# Interface substitutions in a nanobody designed against MlaC

The target is the phospholipid-binding protein MlaC from Gammaproteobacteria.

Target sequence: MMFSFFIAVMSLFQTVNAQEDPVSVIKNTSDQLFKTLKEQKTVLKKDPNKVYGIVENILVPRFDFGTISQWVMGRSWRTATPAQRDEFTAEFKRLLINTYAGVLLDYSDEKLNVLPLPPNAAKGDEVTVRSEIISKDRPPIAINYSMIKANNRWMVYDVSVEGVSIVANYRSEIRELVSRNGIDGMIKVIKSKNK

Starting nanobody, numbered sequentially rather than by an antibody scheme: QVQLQESGGGLVQAGESLRLSCAASGGTFSSNGMGWFRQAPGKEREFVASISSSLGTTYAMDFVKGRFTISRDNSKNTLYLQMNSLKPEDTAVYYCAAGLLPLVIRSNSRGAYWGQGTQVTVSS

In silico complex, binder last:
């Protein structure tokens, strides 16, 4: 009786007192997300708005969209008004969720293998967490998370797929749109994709 | 998985046009960034043009800009490359590629899906 109680109490204290390390952030967030998506997969395939809500509630709190938006806008960030920055950040977040929610649902049956960090990798305030999607019928797909420690929390500011940065890709597209349409025109294009 | 089949290649004279097609099956065509690559004999495969699935933004290398136009028709699950003002230097096997995600395709990544290629030969 006392032995079982001590084990349960120690387990609870460990989870309450631990700050999530960057590997745990990725593993726990992805486990929660994929479990939720997998359990409801048939219903969610018929209702994209519910997929959006699940992704926004589980995944988005671990992303630094302020930093992401600044990087994606590049030089245009400095000339943008506060209202333009806020609108871009909101619409770009919506675009990313809309674009990748279906993909996340489709991969929810696959296994994500989150790799351990090299020694001393998390000593600073930036780290890369490496992972792979494991499939029966194809080679593993490498997915790496660039993370920064801000306000004593590890946050994702970039994701790369087989070495290709999502942030760098969008930065190129956004620069092209701003060049053609200006900042307001670029935001209007994003809003049209989000309808 | 996504399967890609190129068509529309052939032998043409310099200055003529060709339209390449890439039919996709077995996947969600609209969710993949799509692109065209080419490989001349004895050279490495090189990027030609791409179109993103998220914003529909196109990108083409300077050596084909103004002459080649990439487009996609999601209702037919088909990617196109309209090649105008063809030059002998454009002679190559042209490959269709689909990215693993809606990302813009930039290189010969291990995770991309590839077609078998279609030969384009431009004579003087």
């Amino acid at each position: 009786m006392m032995f079982s109680f001590f084990i349960a109490v120690m387990s609870l204290f460990q989870t309450v007192n631990a700050q999530e390390d960057p590997v745990s952030v990725i593993k726990n967030t992805s486990d929660q997300l994929f479990k939720t998506l997998k359990e409801q997969k048939t219903v969610l395939k018929k209702d994209p708005n519910k997929v959006y809500g699940i992704v926004e509630n589980i995944l988005v709190p671990r992303f630094d969209f302020g930093t992401i938006s600044q990087w994606v806008m590049g030089r245009s960030w400095r000339t943008a008004t506060p209202a333009q920055r806020d609108e871009f950040t909101a619409e770009f977040k919506r675009l990313l969720i809309n674009t990748y929610a279906g993909v996340l649902l489709d991969y929810s049956d696959e296994k994500l293998n989150v790799l351990p960090l090299p020694p001393n990798a998390a000593k600073g305030d930036e780290v890369t967490v490496r992972s792979e999607i494991i499939s029966k019928d194809r080679p593993p797909i490498a997915i790496n998370y660039s993370m920064i420690k801000a306000n004593n929390r590890w946050m994702v500011y970039d994701v790369s797929v087989e070495g290709v940065s999502i942030v760098a890709n969008y930065r190129s597209e956004i620069r092209e749109l701003v060049s053609r349409n200006g900042i307001d025109g670029m935001i209007k294009v994003i809003k049209s994709k989000n309808k | 998985q996504v399967q890609l089949q190129e068509s529309g290649g052939g032998l043409v004279q310099a200055g003529e046009s060709l339209r390449l097609s890439c039919a996709a099956s077995g996947g969600t065509f609209s969710s993949n960034g799509m692109g065209w690559f080419r490989q001349a004999p004895g050279k490495e495969r090189e990027f030609v043009a791409s179109i993103s699935s998220s914003l529909g933004t196109t990108y083409a290398m300077d050596f084909v800009k103004g002459r080649f136009t990439i487009s996609r028709d999601n209702s037919k699950n088909t990617l196109y490359l309209q090649m105008n003002s063809l030059k002998p230097e454009d002679t190559a096997v042209y490959y269709c590629a689909a990215g693993l995600l809606p990302l813009v395709i930039r290189s010969n990544s291990r995770g991309a899906y590839w077609g078998q290629g279609t030969q384009v030969t431009v004579s003087s």

All structures and effects described here come from comparing computed models of the complex, not from measurement.

## The surface around target E173

The first trial combines L55P in CDR2 with V104Y in CDR3. L55 lies against target L95, Y170, E173 and L177, while V104 touches E173. The pair is predicted to impair binding, so the starting design remains the baseline. The variant cannot be placed reliably on the target; losing leucine's broad hydrophobic contact is one plausible cause.

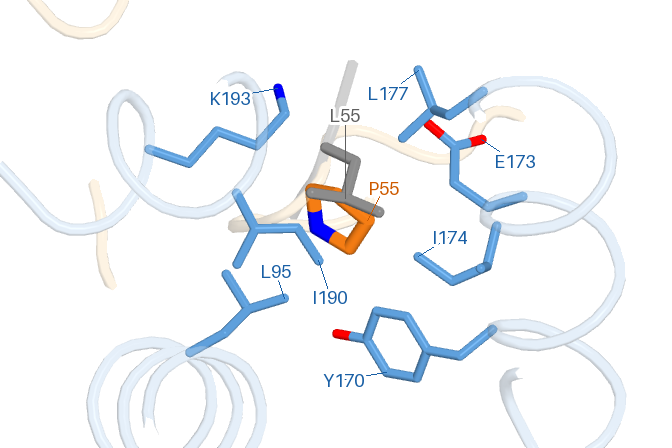
L55P near target L95, Y170, E173 and L177, with the old side chain gray, the new one orange and target residues blue. The close-ups each come from a single predicted structure, whose polar contacts are dashed; only those that persist from model to model count as bonds in the text.

Trial 2 pairs T57S in CDR2 with V104T. Both original residues rest on target E173, to which T57 also hydrogen-bonds. The variant is predicted to bind more weakly. Its contacts are uncertain, but each swap removes a methyl group, which may loosen packing along the glutamate.

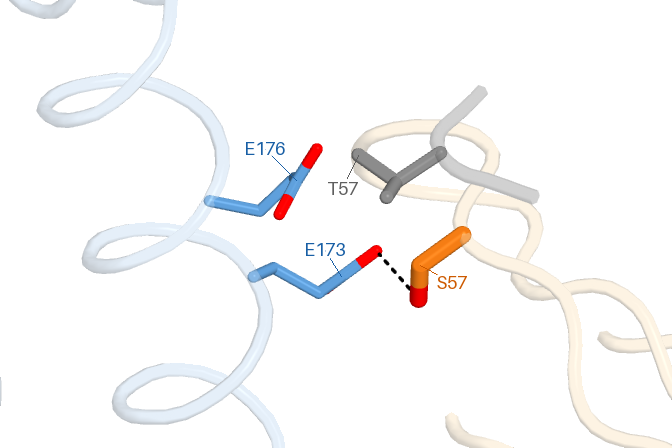
T57S beside target E173 and E176.

## CDR3 and the rim of the site

Trial 3 makes the single swap L100I, at a CDR3 leucine that touches target I141. It is predicted to be neutral and is not retained. Isoleucine reaches both I141 and V161 on the target's strands, suggesting that either aliphatic shape suits this patch.

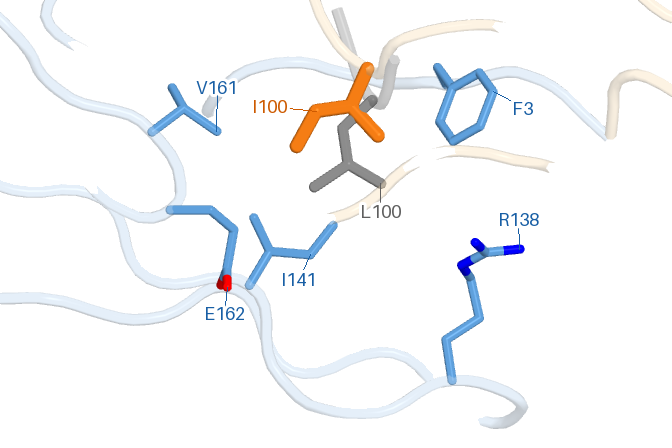
L100I with target I141 and V161.

Trial 4 introduces G56T in CDR2 and Y113W in CDR3. G56 grazes target K193, while Y113 lies against target R138 and hydrogen-bonds to it. The combination is predicted to be deleterious. No dependable bound arrangement emerges; the lost tyrosine hydroxyl or the lost flexibility of glycine could be responsible.

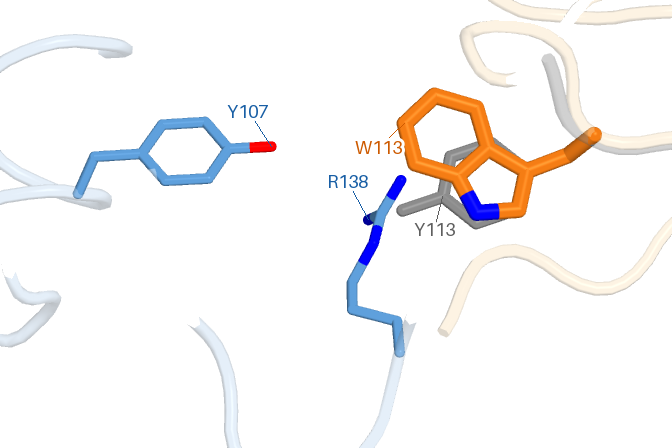
Y113W, overlaid on the baseline pose, near target Y107 and R138.

In trial 5, V104G removes the side chain touching target E173, and R106L replaces a CDR3 arginine that brushes target S172. These swaps are predicted to be harmful. The modelled complex is too uncertain to show why, and the baseline is still the starting design.

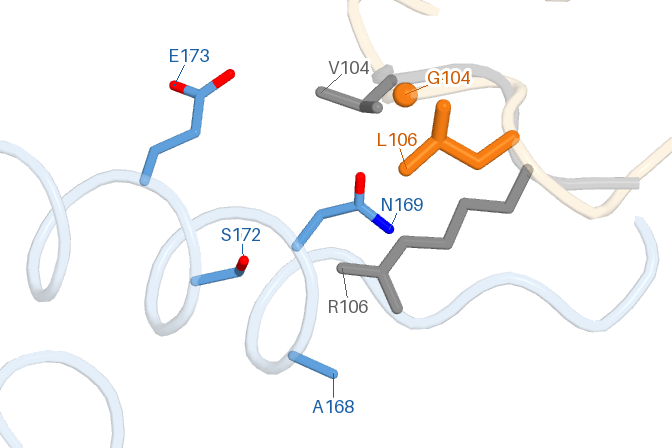
V104G and R106L near target N169, S172 and E173.

## CDR2 and CDR3 against the target helices

Trial 6 combines S53A and S54G in CDR2 with L101P in CDR3. S53 has no consistent partner, S54 touches and hydrogen-bonds to target Y170, and L101 meets target Y100, V103 and V161. The variant is predicted to bind much more tightly and becomes the baseline.

A53 and G54 make only glancing contacts, while P101 keeps target Y100 and V103. In CDR1, T28 gains a hydrogen bond to target D106, and S31 bonds to the backbone of target T99 and touches V103. Meanwhile, binder P102 leaves target T99, and binder L103 leaves target I166. A less bulky CDR2 and a stiffer CDR3 may let the nanobody settle differently, although no single swap can be credited.

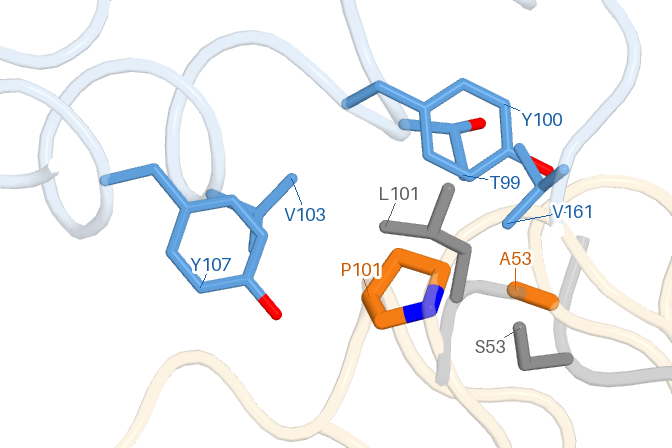
L101P and S53A with target T99, Y100, V103 and V161.

Trial 7 applies S52T to a CDR2 serine that hydrogen-bonds to target E173. The swap is predicted to improve binding and is carried forward. Threonine preserves the bond and also packs against E173, so its extra methyl group probably adds contact at no cost to the polar interaction.

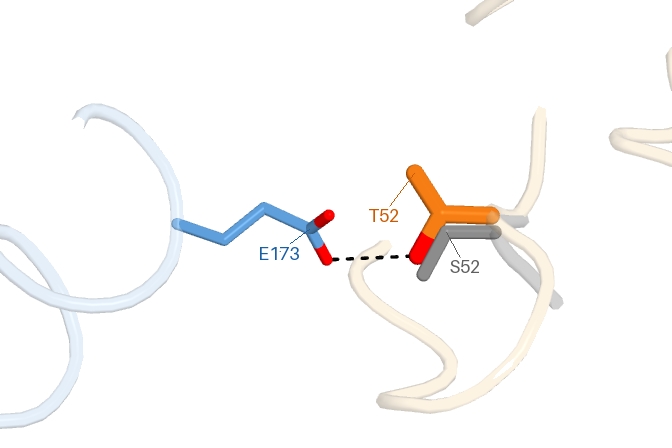
S52T beside target E173.

Trial 8 joins G54L to P102V. G54 skims target L95, T99 and K193, and P102 sits against target Y100, V161 and I166. The pair is predicted to be strongly deleterious. The new contacts cannot be assigned, but leucine may crowd the helices that glycine approaches closely.

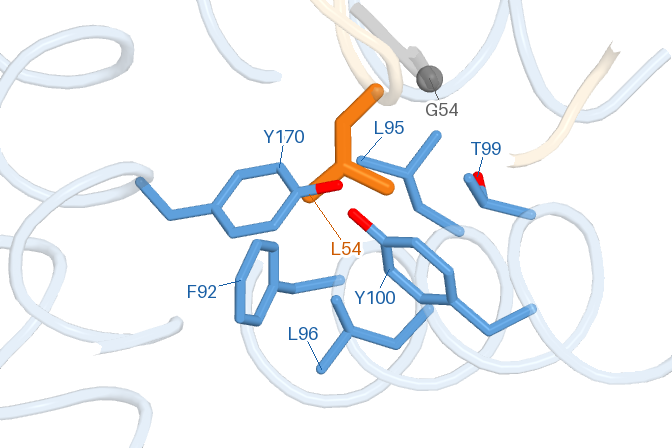
G54L, overlaid on the baseline pose, among target L95, T99 and Y170.

Trial 9 makes the adjacent swaps P102G and L103R, replacing that same proline and a leucine that touches target V164. Together they are predicted to be beneficial, and both enter the baseline. The new glycine only brushes the target, R103 lies along target V161 and V164, and binder T28 gains contact with target V103. Arginine appears to contribute packing rather than a salt bridge, and glycine may give the loop room to adjust.

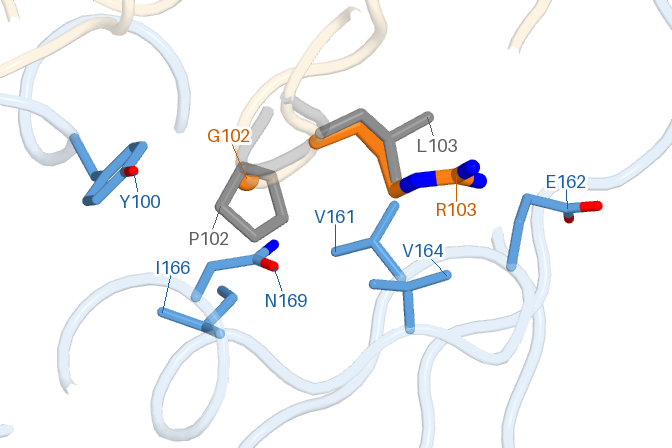
P102G and L103R with target Y100, V161, V164 and I166.

Trial 10 tests V104P alone, at a valine that now rests on target N169. The swap is predicted to be harmless but no advance, so valine stays. Proline keeps the N169 contact, while binder R103 reaches target E162 and binder Y113 bonds to target R138. Additional contacts evidently need not improve the prediction.

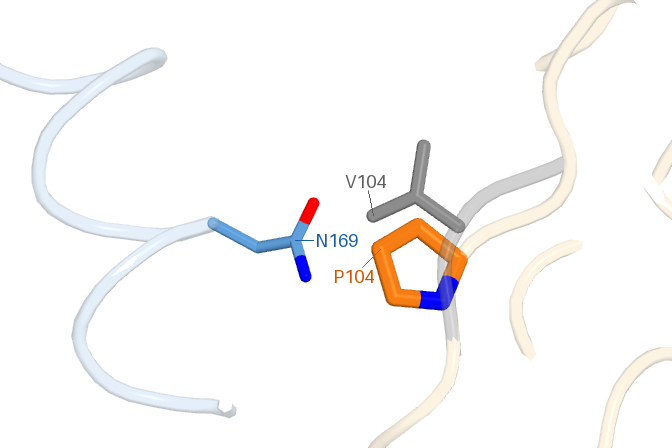
V104P beside target N169.

Trial 11 combines L55I and T57R. L55 contacts target L95, Y170, E173, L177 and I190, and T57 hydrogen-bonds to E173. The variant is predicted to bind more weakly. I55 loses target I190 but gains a backbone hydrogen bond to K193, while R57 trades the E173 bond for bonds to target S172 and a salt bridge with E176. These polar gains, which compete with water, may not repay the contacts given up.

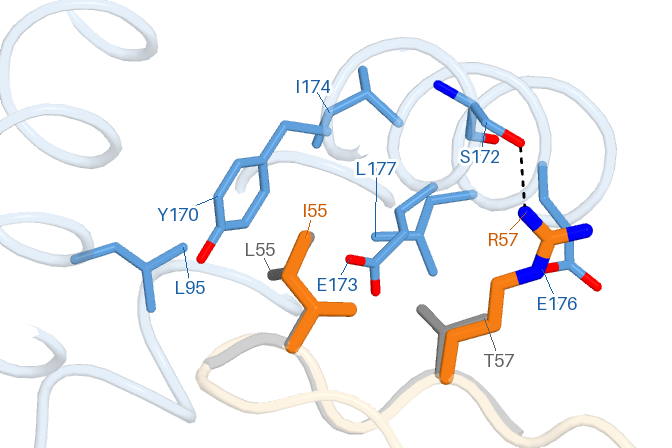
L55I and T57R with target Y170, S172, E173, E176 and L177.

## CDR1 and the close approaches of the other loops

Trial 12 introduces S31D and V104F. S31 bonds to the backbone of target T99 and touches V103, while binder V104 meets target N169. The pair is predicted to impair binding severely, and no trustworthy complex results. Aspartate may fail to replace serine as a hydrogen-bond donor, and phenylalanine may be too large for its site.

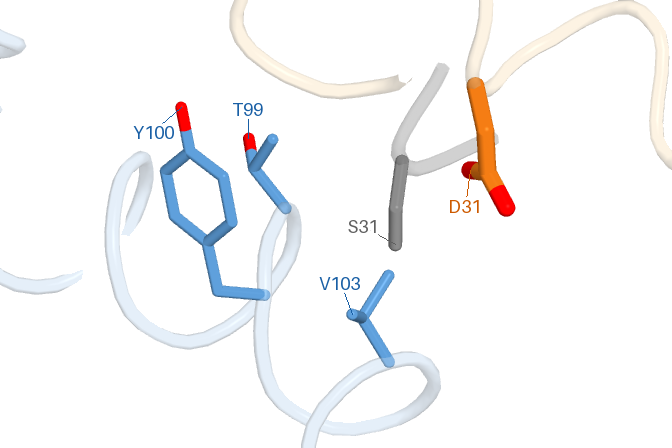
S31D near target T99, Y100 and V103.

Trial 13 alters CDR1 through T28I and S31W. T28 lies against target G102 and V103 and bonds to D106 through both backbone and side chain, while S31 holds the target T99 backbone. These swaps are predicted to be very harmful. The binding geometry is unresolved, but both hydroxyls are gone, and tryptophan probably lacks room against the helix.

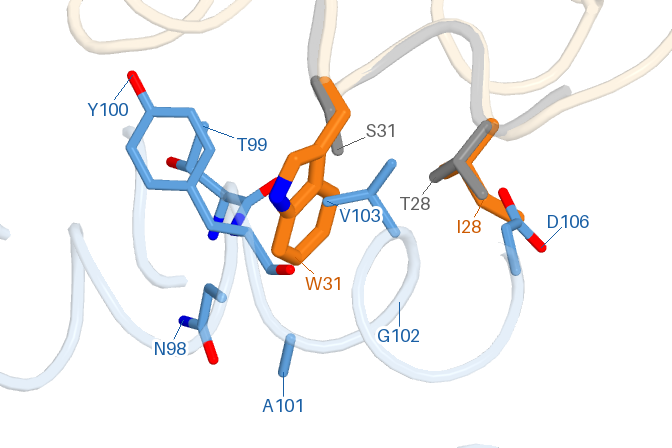
S31W and T28I, overlaid on the baseline pose, near target T99, V103 and D106.

Trial 14 combines G54A with G102P, which restores the earlier proline. Both binder glycines touch lightly, the first near target L95, T99 and Y170 and the second near target Y100, V161 and I166. The variant is predicted to bind far more weakly. The new side chains press more fully on those residues, and P102 adds a backbone bond to target N169. However, binder T28 and P101 lose target V103, and R103 loses target V161. Filling these spaces may prop the rest of the interface apart.

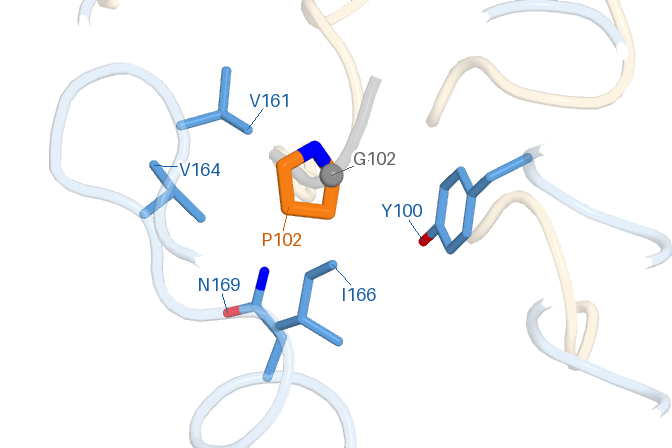
Binder G102P with target Y100, V161, I166 and N169.

Trial 15 pairs S31F with G102L, replacing the serine bonded to target T99 and the glycine beside target Y100 and I166. The combination is predicted to be highly deleterious. It has no reliable placement, though crowding at either position would be a reasonable explanation.

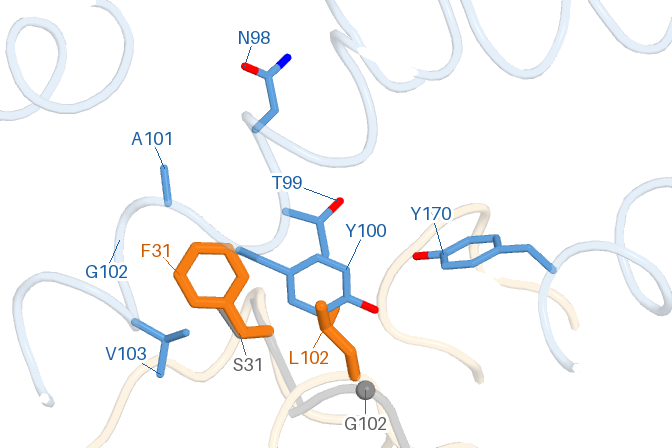
Binder G102L and S31F, overlaid on the baseline pose, near target T99, Y100 and V103.

In trial 16, T28E replaces the threonine bonded to target D106, and G102A adds a methyl group to the binder glycine near target I166. The pair is predicted to impair binding. E28 retains its packing and backbone bond but loses the side-chain bond and brings a negative charge close to D106. A102 contacts target I166, while binder P101 loses target Y100. Charge repulsion and displacement of CDR3 may both contribute.

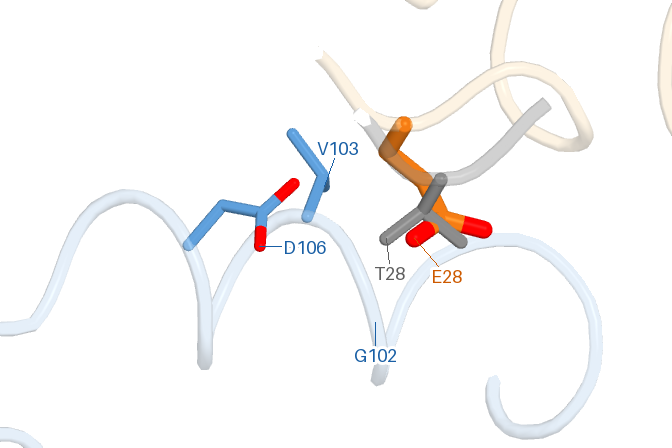
T28E with target G102, V103 and D106.

## The interface as a whole

The best design is that of trial 9, carrying S52T, S53A, S54G, L101P, P102G and L103R. It is predicted to bind much more tightly than the starting nanobody, and its interface is modelled with confidence.

Final sequence: QVQLQESGGGLVQAGESLRLSCAASGGTFSSNGMGWFRQAPGKEREFVASITAGLGTTYAMDFVKGRFTISRDNSKNTLYLQMNSLKPEDTAVYYCAAGLPGRVIRSNSRGAYWGQGTQVTVSS

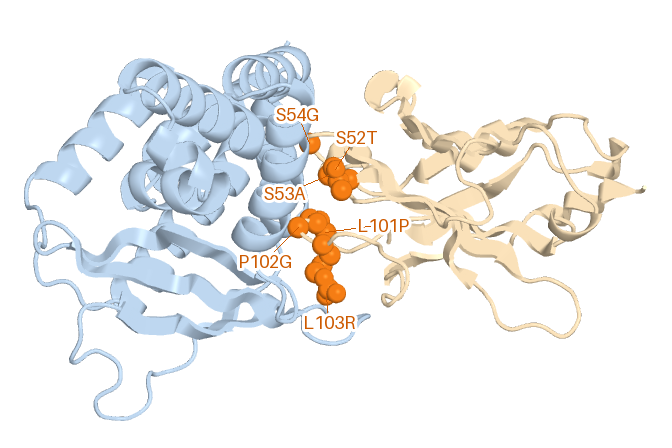
The final complex, with the target pale blue, the binder pale orange and side chains that differ from the start as orange spheres.

The predictions favor small hydroxyl-bearing residues at the binder's polar anchors: T28 against target D106, S31 against the target T99 backbone, and T52 and T57 against target E173. Only S52T is shown to help in isolation. They also favor leucine at binder position 55, among target L95, Y170, L177 and I190. In CDR3, leucine or isoleucine serves at 100 and valine or proline at 104, while P101 covers target Y100 and V103 and the long side chain of R103 spans target V161 and V164.

Glycine is favored at binder positions 54 and 102, where the loops appear to need clearance. The changes to avoid are added bulk at those two sites, aromatic residues at 31 or 104, and acidic residues at 28 or 31, with the caution that each of these predictions rests on swaps made in combination.